Scientist: A lone phenylalanine sits near a run of acidic side chains at this site on our target, a 2Fe-2S ferredoxin from Nematocida.

The target sequence is: MGLVKLLFEFKNSLIPVAVKRGITLLEAAAQNPTVPLRGACEGSLACTTCHVVLDKSVFKKCGAASEREEDLLDTSKLLTSTSRLGCQVKVIPEMENSIIRIPNINKNIL

The starting design, a 64-residue helical minibinder, is: SAAVMRLYTYARLGMYRDAIRQANMILRDVRLGKMIEPSDDEVDLSERIARIHLRKAKRALANQ

In silico complex, binder last:
């Protein structure tokens, strides 16, 4: 088996997606249109629309975010200790059955 | 936490020397186990914020 099962979480719903390792989390989310992860800048590190929150154990195994990713994440109102940009994180086997949370950015609309 | 809020305030106001000082205080307190937060996740977040803003403030001063 070459597929990793990811559990994208949005508003308490879990959406399973099984993908090959080595593609990005953004690319993985794109394989199931019901997953509401957007990549407005198409991975160019110009936006935060692919912001995801990882389990702590997974976060530690993904490699460090670059300074550019960190700076961009800091502009988000939703930064957590395990936040990453999904366009910068590749699927690894350790993500099997892990929850990948998509922050609800629409909370801040009046 | 109050320490992180002060750091954000210094950064927003362009008070880069104060931002550097505050970020270094946060990092020292984390390293020494003196950072007071409700959880380890919040300590980790405070450290992440401090590292980001230390670098940003140093860069901003270097450009003046």
């Amino acid at each position: 088996m070459g597929l990793v099962k990811l559990l994208f979480e949005f508003k308490n719903s879990l959406i399973p997606v099984a993908v090959k390792r080595g593609i990005t989390l953004l690319e993985a989310a794109a394989q199931n249109p019901t997953v509401p992860l957007r990549g407005a800048c198409e991975g160019s590190l110009a936006c935060t629309t692919c912001h995801v929150v990882l389990d702590k154990s997974v976060f530690k195994k993904c490699g460090a975010a670059s300074e550019r990713e960190e700076d961009l994440l800091d502009t988000s109102k939703l930064l957590t200790s395990t936040s990453r940009l999904g366009c910068q994180v590749k699927v690894i086997p350790e993500m099997e059955n892990s929850i990948i949370r998509i922050p609800n950015i629409n909370k801040n609309i009046l | 936490s109050a320490a992180v809020m002060r750091l954000y305030t210094y950064a927003r106001l362009g008070m880069y020397r104060d931002a550097i000082r505050q970020a270094n205080m946060i990092l020292r307190d984390v390293r020494l186990g003196k950072m007071i937060e409700p959880s380890d996740d919040e300590v980790d977040l405070s450290e992440r914020i401090a590292r980001i803003h230390l670098r940003k403030a140093k860069r901003a001063l270097a450009n003046q």

Colleague: All structures and outcomes here are computed, not measured, and reflect how a model rates each predicted interface.

Scientist: The first trial makes Y8D and R55S in the binder. Tyr8, on helix 1, grazes target Asp74, while Arg55, on helix 3, forms salt bridges with target Glu67 and Asp71. What happens?

Colleague: A large predicted loss, so the start remains the incumbent, our best design so far. The model cannot place the variant reliably. Removing a positive charge and adding a negative one probably suits this acidic surface poorly.

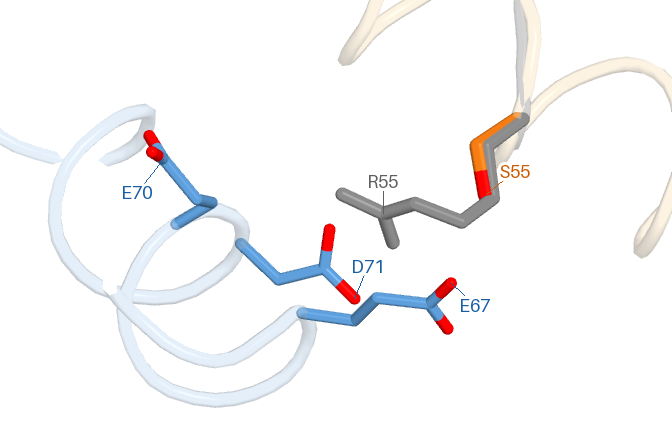
R55S laid onto the earlier pose near target Glu67, Glu70 and Asp71, with the old side chain gray, the new one orange and target residues blue. In every panel, a dashed line is a polar contact in that particular model; the text goes by what most predictions agree on, which may be fewer bonds.

Scientist: What about R17K, R31K, E42R and I52L? Of these, only Ile52 has steady contacts, resting against target Glu70 and Asp74.

Colleague: The set is predicted to impair binding. Leu52 keeps those partners, but binder His53 and Lys56 stop packing against target Asp74 and Asp71, respectively. Leucine's different branching may disturb its neighbours, though the other mutations could contribute.

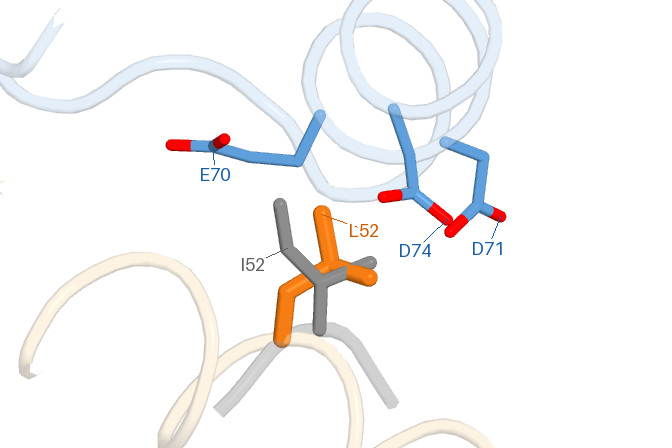
I52L beside target Glu70, Asp71 and Asp74.

Scientist: Next come D41Y and R59H. Binder Asp41 makes a salt bridge with target Lys56, and binder Arg59 makes one with target Asp71.

Colleague: This variant is predicted to bind worse. Tyr41 only brushes target Ser81, and His59 hardly reaches target Glu67. Losing charge pairs at both ends of helix 3 is the likely cost.

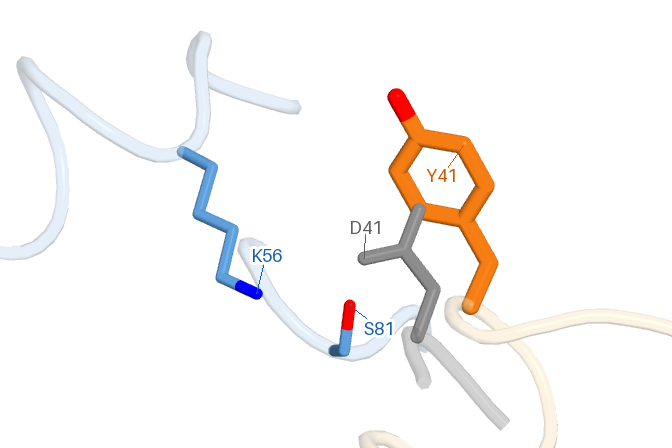
D41Y with target Lys56 and Ser81.

Scientist: And K56H with R59N? The binder's own Lys56 lies against target Asp71 and pairs with Asp74, while Arg59 pairs with Asp71.

Colleague: A predicted loss. Neither new residue holds a steady target contact, probably because both are shorter and largely uncharged.

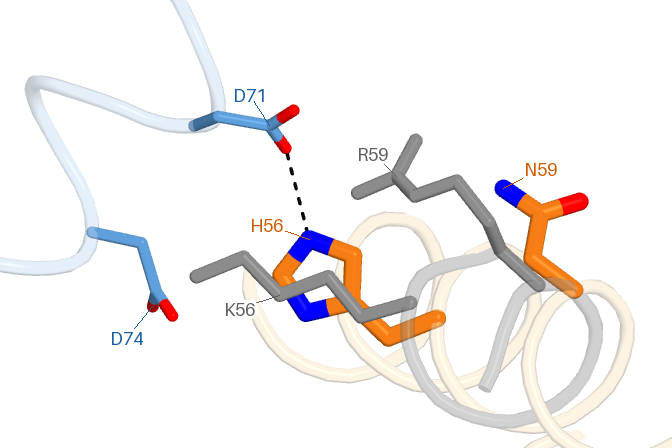
K56H and R59N with target Asp71 and Asp74.

Scientist: Now take Y8K, D44L, R48W and R55K. Tyr8 grazes target Asp74, Asp44 pairs with target Lys56, and Arg55 with target Glu67 and Asp71. Arg48 lies against target Phe59 and Leu79, pairs with Glu70, and hydrogen-bonds to the backbone of Thr80, Ser81 and Ser83.

Colleague: Together they are predicted to be strongly deleterious, and no dependable binding geometry emerges. Tryptophan cannot reproduce arginine's charge and fan of hydrogen bonds, which makes R48W a suspect, but D44L also removes a charged partner.

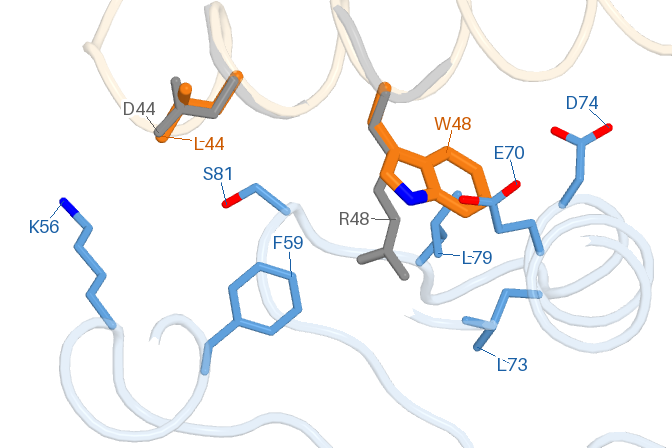
R48W and D44L among target Lys56, Phe59, Glu70, Leu73, Asp74, Leu79 and Ser81.

Scientist: Suppose K56H comes with R59K, again replacing the binder residues that pair with target Asp74 and Asp71.

Colleague: That design is far less likely to bind, by the model, and its placement is uncertain. Keeping a positive charge at 59 does not rescue the His56 design. The contacts don't explain why lysine fares worse here than asparagine.

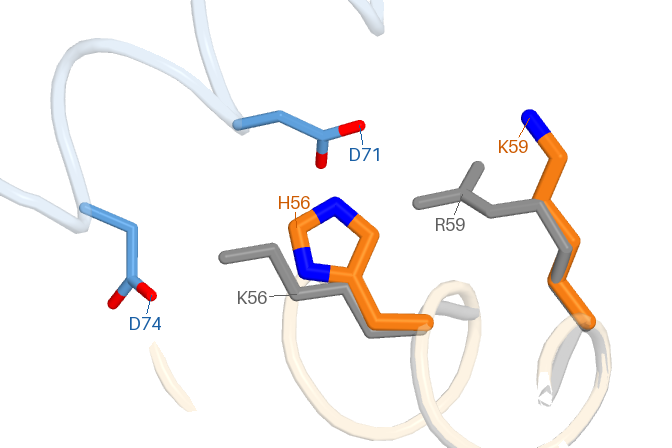
K56H and R59K laid onto the earlier pose, with target Asp71 and Asp74.

Scientist: How about Y8R, L32K, M35K and D41E? Tyr8 grazes target Asp74, Asp41 pairs with target Lys56, and Leu32 and Met35, on helix 2, have no steady target contact.

Colleague: A large predicted gain, and all four mutations enter the incumbent. Arg8 forms a salt bridge with target Asp74 and hydrogen-bonds to its backbone, while binder Lys56 gives up its own bridge there. Glu41 hydrogen-bonds to the side chain and backbone of target Ser81, against which Arg48 now also rests. Neither new lysine engages the target. The charge of Arg8 and the longer reach of Glu41 plausibly help, though neither is isolated.

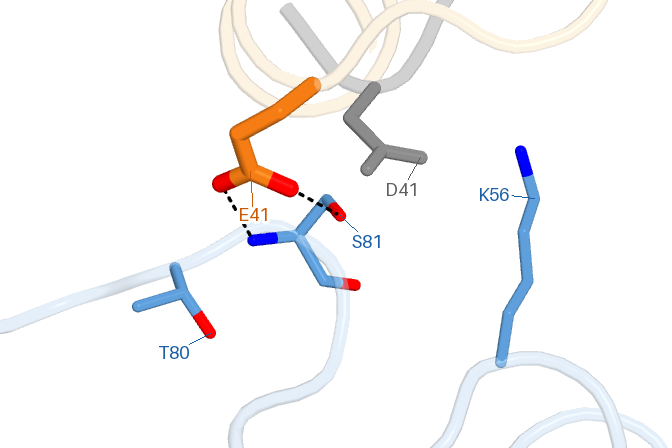
D41E with target Lys56, Thr80 and Ser81.

Scientist: On that background come E41T, R48Q, I52T and H53Y. Glu41 holds target Ser81, Arg48 ties target Glu70 to the loop around Ser81, Ile52 lies against Glu70 and Asp74, and His53 hydrogen-bonds to Asp74.

Colleague: They are predicted to impair binding severely, leaving no trustworthy pose. Shorter side chains at 41, 48 and 52 probably dismantle much of the interface at once.

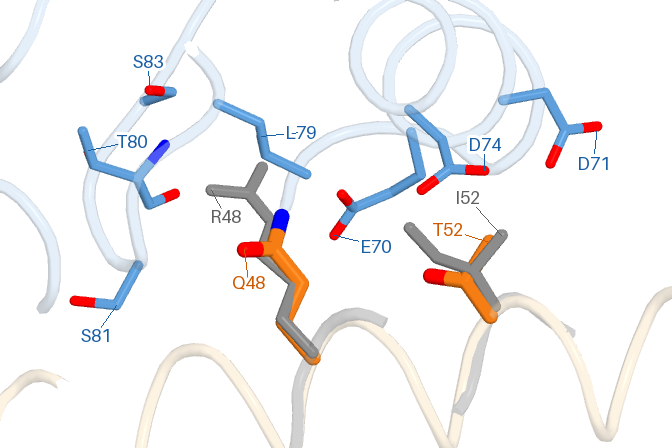
R48Q and I52T laid onto the earlier pose, with target Glu70, Asp71, Asp74 and the Ser81 loop.

Scientist: What of K56Q and R59K? In the incumbent, binder Lys56 rests against target Asp71, and Arg59 now pairs with target Glu67.

Colleague: The pair is predicted to be beneficial and is carried forward. Gln56 keeps the packing and adds a hydrogen bond to Asp71. Lys59 only skims Glu67, and binder His53 loses its packing against target Asp74. The new hydrogen bond may outweigh those losses, and with Arg8 serving Asp74, position 56 may no longer need a charge.

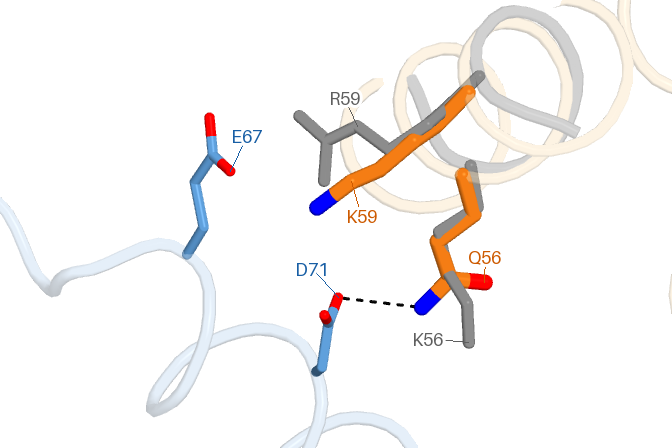
K56Q and R59K with target Glu67 and Asp71.

Scientist: Then R8Y, D18E, D40P and Q56R. Arg8 pairs with target Asp74, Gln56 bonds to target Asp71, and binder Asp18 and Asp40 lack steady target contacts.

Colleague: The result is a large predicted loss. Arg56 bridges to both target aspartates, but Tyr8 offers Asp74 only a hydrogen bond, and Glu41 loses its bonds to target Ser81. Giving up Arg8 may matter, and proline may shift neighbouring Glu41.

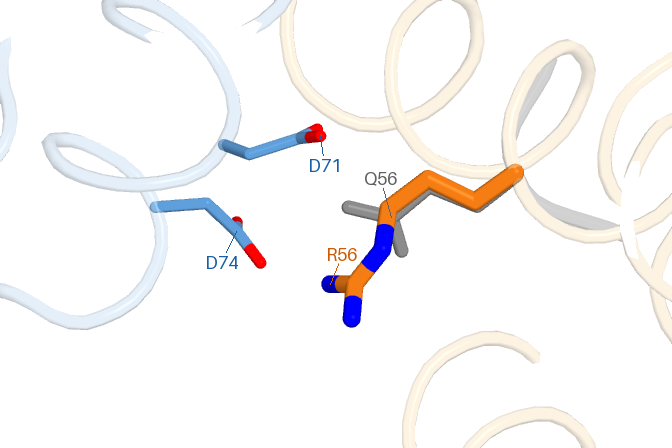
Q56R with target Asp71 and Asp74.

Scientist: Consider L45S, I49M, R55L and K59I. Leu45 nestles against target Leu79, Thr80 and Ser81, and Arg55 pairs with target Glu67 and Asp71. Ile49 lightly touches target Asp74 and Leu79, as Lys59 does Glu67.

Colleague: This design is predicted to bind much worse, with no reliable placement. Serine probably leaves the target loop poorly covered, and leucine cannot replace the salt bridges of Arg55.

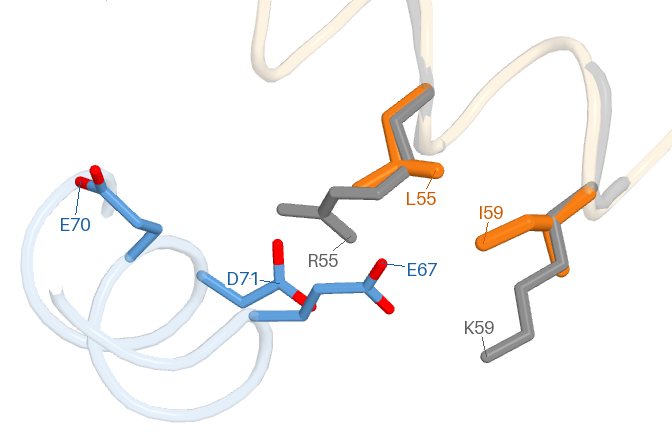
R55L and K59I laid onto the earlier pose, with target Glu67, Glu70 and Asp71.

Scientist: And R8K with R48G? Arg8 pairs with target Asp74, while Arg48 engages target Phe59, Glu70 and the loop backbone.

Colleague: The predicted loss is large, and the model settles on no convincing complex. Glycine removes the whole side chain at 48, the likelier cause, although R8K is not tested alone.

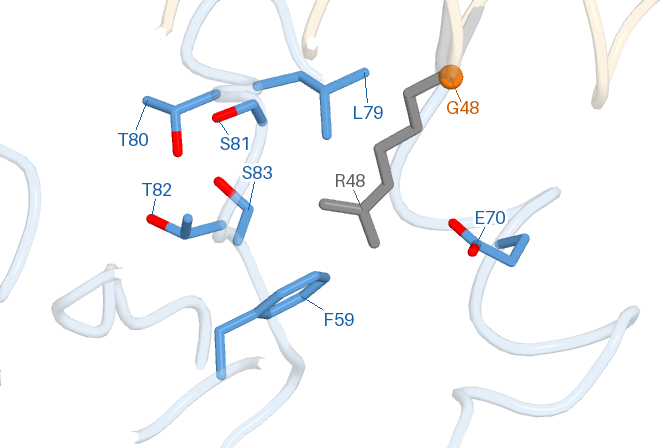
R48G laid onto the earlier pose, with target Phe59, Glu70 and Leu79 through Ser83.

Scientist: What do L13A and G33A do? Binder Leu13, on helix 1, and Gly33, on helix 2, have no steady target contact.

Colleague: They are predicted to be deleterious. Neither alanine engages the target, though binder Ser39 gains a hydrogen bond to target Lys56. The contacts don't explain the result; the binder's own fold may be affected.

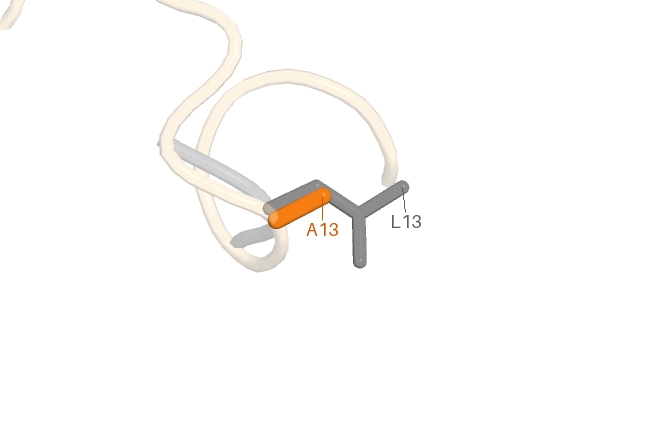
L13A, with no target residue close enough to be drawn.

Scientist: Y10L, N24K, I36L and V43I also change binder residues without steady target contacts. How do they fare?

Colleague: The variant is less likely to bind, by the model. The new residues stay out of contact, while Arg8 regains its bond to the backbone of target Asp74 and His53 packs there again. Nothing in those contacts accounts for the decline.

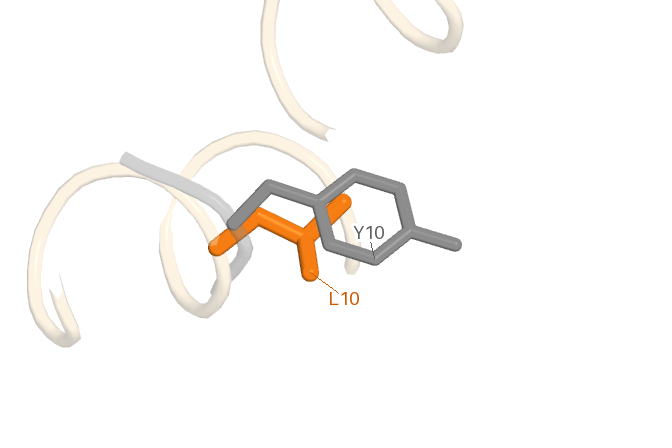
Y10L, with no target residue near enough to show.

Scientist: Next are R48Q and I49F. Arg48 spans target Phe59, Glu70 and the loop, and Ile49 just reaches target Asp74 and Leu79.

Colleague: These are predicted to impair binding greatly, and the pose becomes uncertain. Glutamine can donate hydrogen bonds but lacks arginine's reach and charge, which probably matters here. The bulky Phe49 could also crowd the interface.

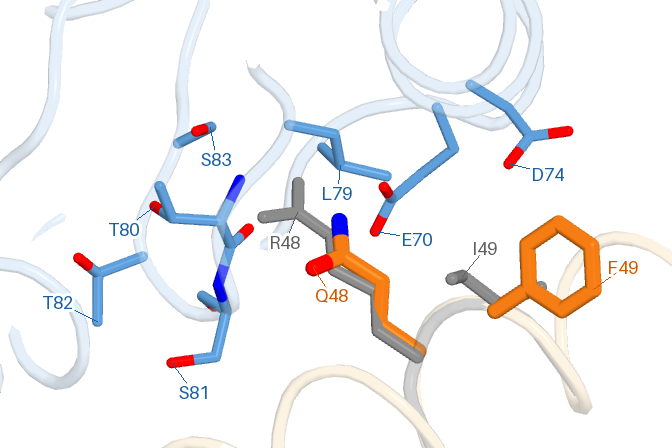
R48Q and I49F laid onto the earlier pose, with target Glu70, Asp74 and Leu79 through Ser83.

Scientist: What about R8F, S39T, I49L and K59G? Arg8 pairs with target Asp74. The others touch the target faintly: Ser39 at Lys56, Ile49 at Asp74 and Leu79, and Lys59 at Glu67.

Colleague: A large predicted loss, without a dependable complex to inspect. Phenylalanine cannot form the salt bridge, and glycine may loosen helix 3, so either could contribute.

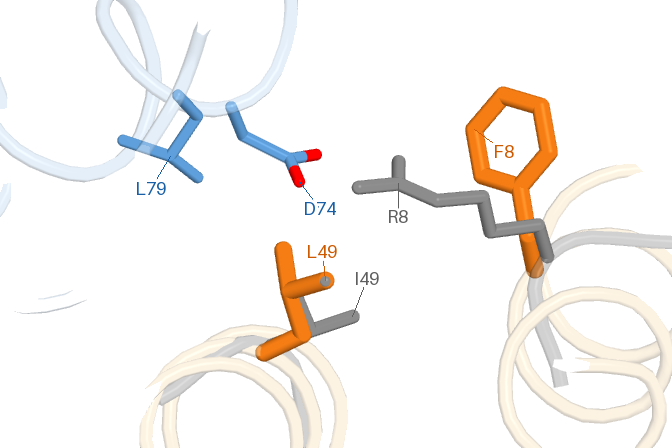
I49L and R8F with target Asp74 and Leu79.

Scientist: Another trial combines R8Y, D18N, H53Q and Q56K. Arg8 and His53 engage target Asp74, Gln56 bonds to target Asp71, and binder Asp18 has no steady partner on the target.

Colleague: It is predicted to bind far worse. Tyr8 and Gln53 hydrogen-bond to Asp74, and binder Lys56 pairs with it too, leaving Asp71. That arrangement seems a poor substitute for Arg8 at one aspartate and Gln56 at the other.

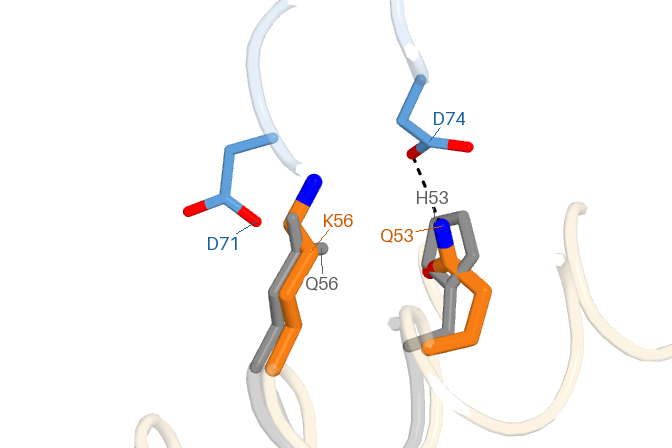
Q56K and H53Q with target Asp71 and Asp74.

Scientist: And R17K with I52R? Binder Arg17 has no steady target contact, and Ile52 rests against target Glu70 and Asp74.

Colleague: The combination is predicted to be strongly deleterious. Yet Arg52 keeps the packing and adds salt bridges to target Asp71 and Asp74, while Lys17 stays clear, so the contacts offer no explanation. Perhaps a long, charged side chain competes with Arg8 and Arg55 for the same acids.

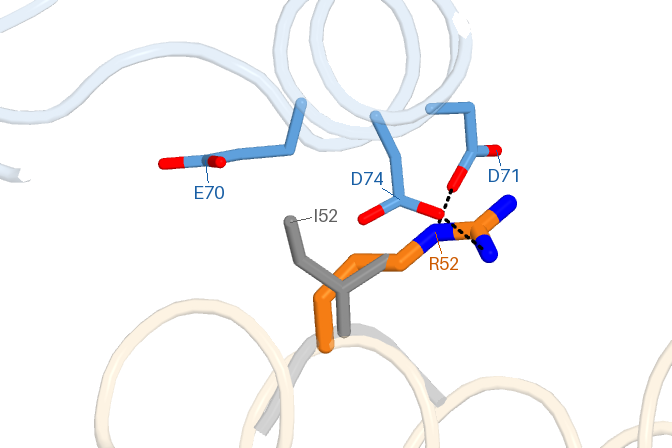
I52R with target Glu70, Asp71 and Asp74.

Scientist: Which design is best overall?

Colleague: The incumbent carrying Y8R, L32K, M35K, D41E, K56Q and R59K. It is predicted to bind far better than the start, with a confidently modelled interface.

Its sequence is: SAAVMRLRTYARLGMYRDAIRQANMILRDVRKGKKIEPSDEEVDLSERIARIHLRQAKKALANQ

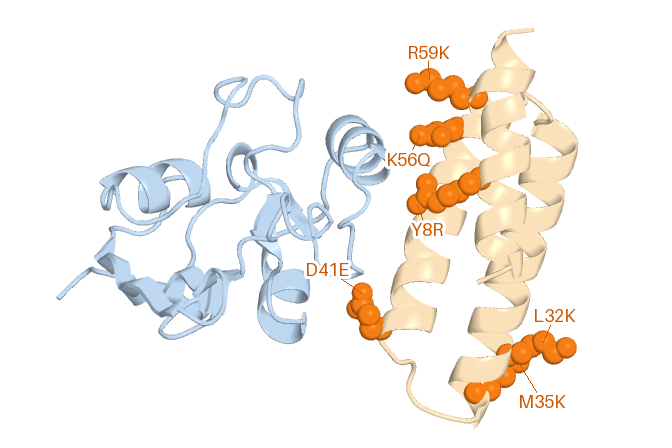
The whole final complex, with the target pale blue, the binder pale orange and side chains that differ from the start as orange spheres.

Scientist: So what does this target want from a binder?

Colleague: The predictions favor a helix that joins the target's acidic stretch to its Ser81 loop. At the centre is binder Arg48, which lies against target Phe59, pairs with Glu70 and bonds to the loop backbone. On the loop side, they favor hydrophobic Leu45 for packing, Glu41 long enough to reach target Ser81, and acidic Asp44 facing target Lys56.

Along the acidic stretch, they favor binder Arg8 and a hydrogen-bonding His53 at target Asp74, compact Ile52 against target Glu70 and Asp74, Arg55 between target Glu67 and Asp71, and neutral Gln56 bonding to Asp71.

Because the mutations come in groups, these individual preferences are inferences. The predictions argue against replacing the arginines at 8, 48 and 55, adding a bulky charge at 52, or assuming that residues away from the interface are free to change. Extra salt bridges alone do not guarantee a predicted gain.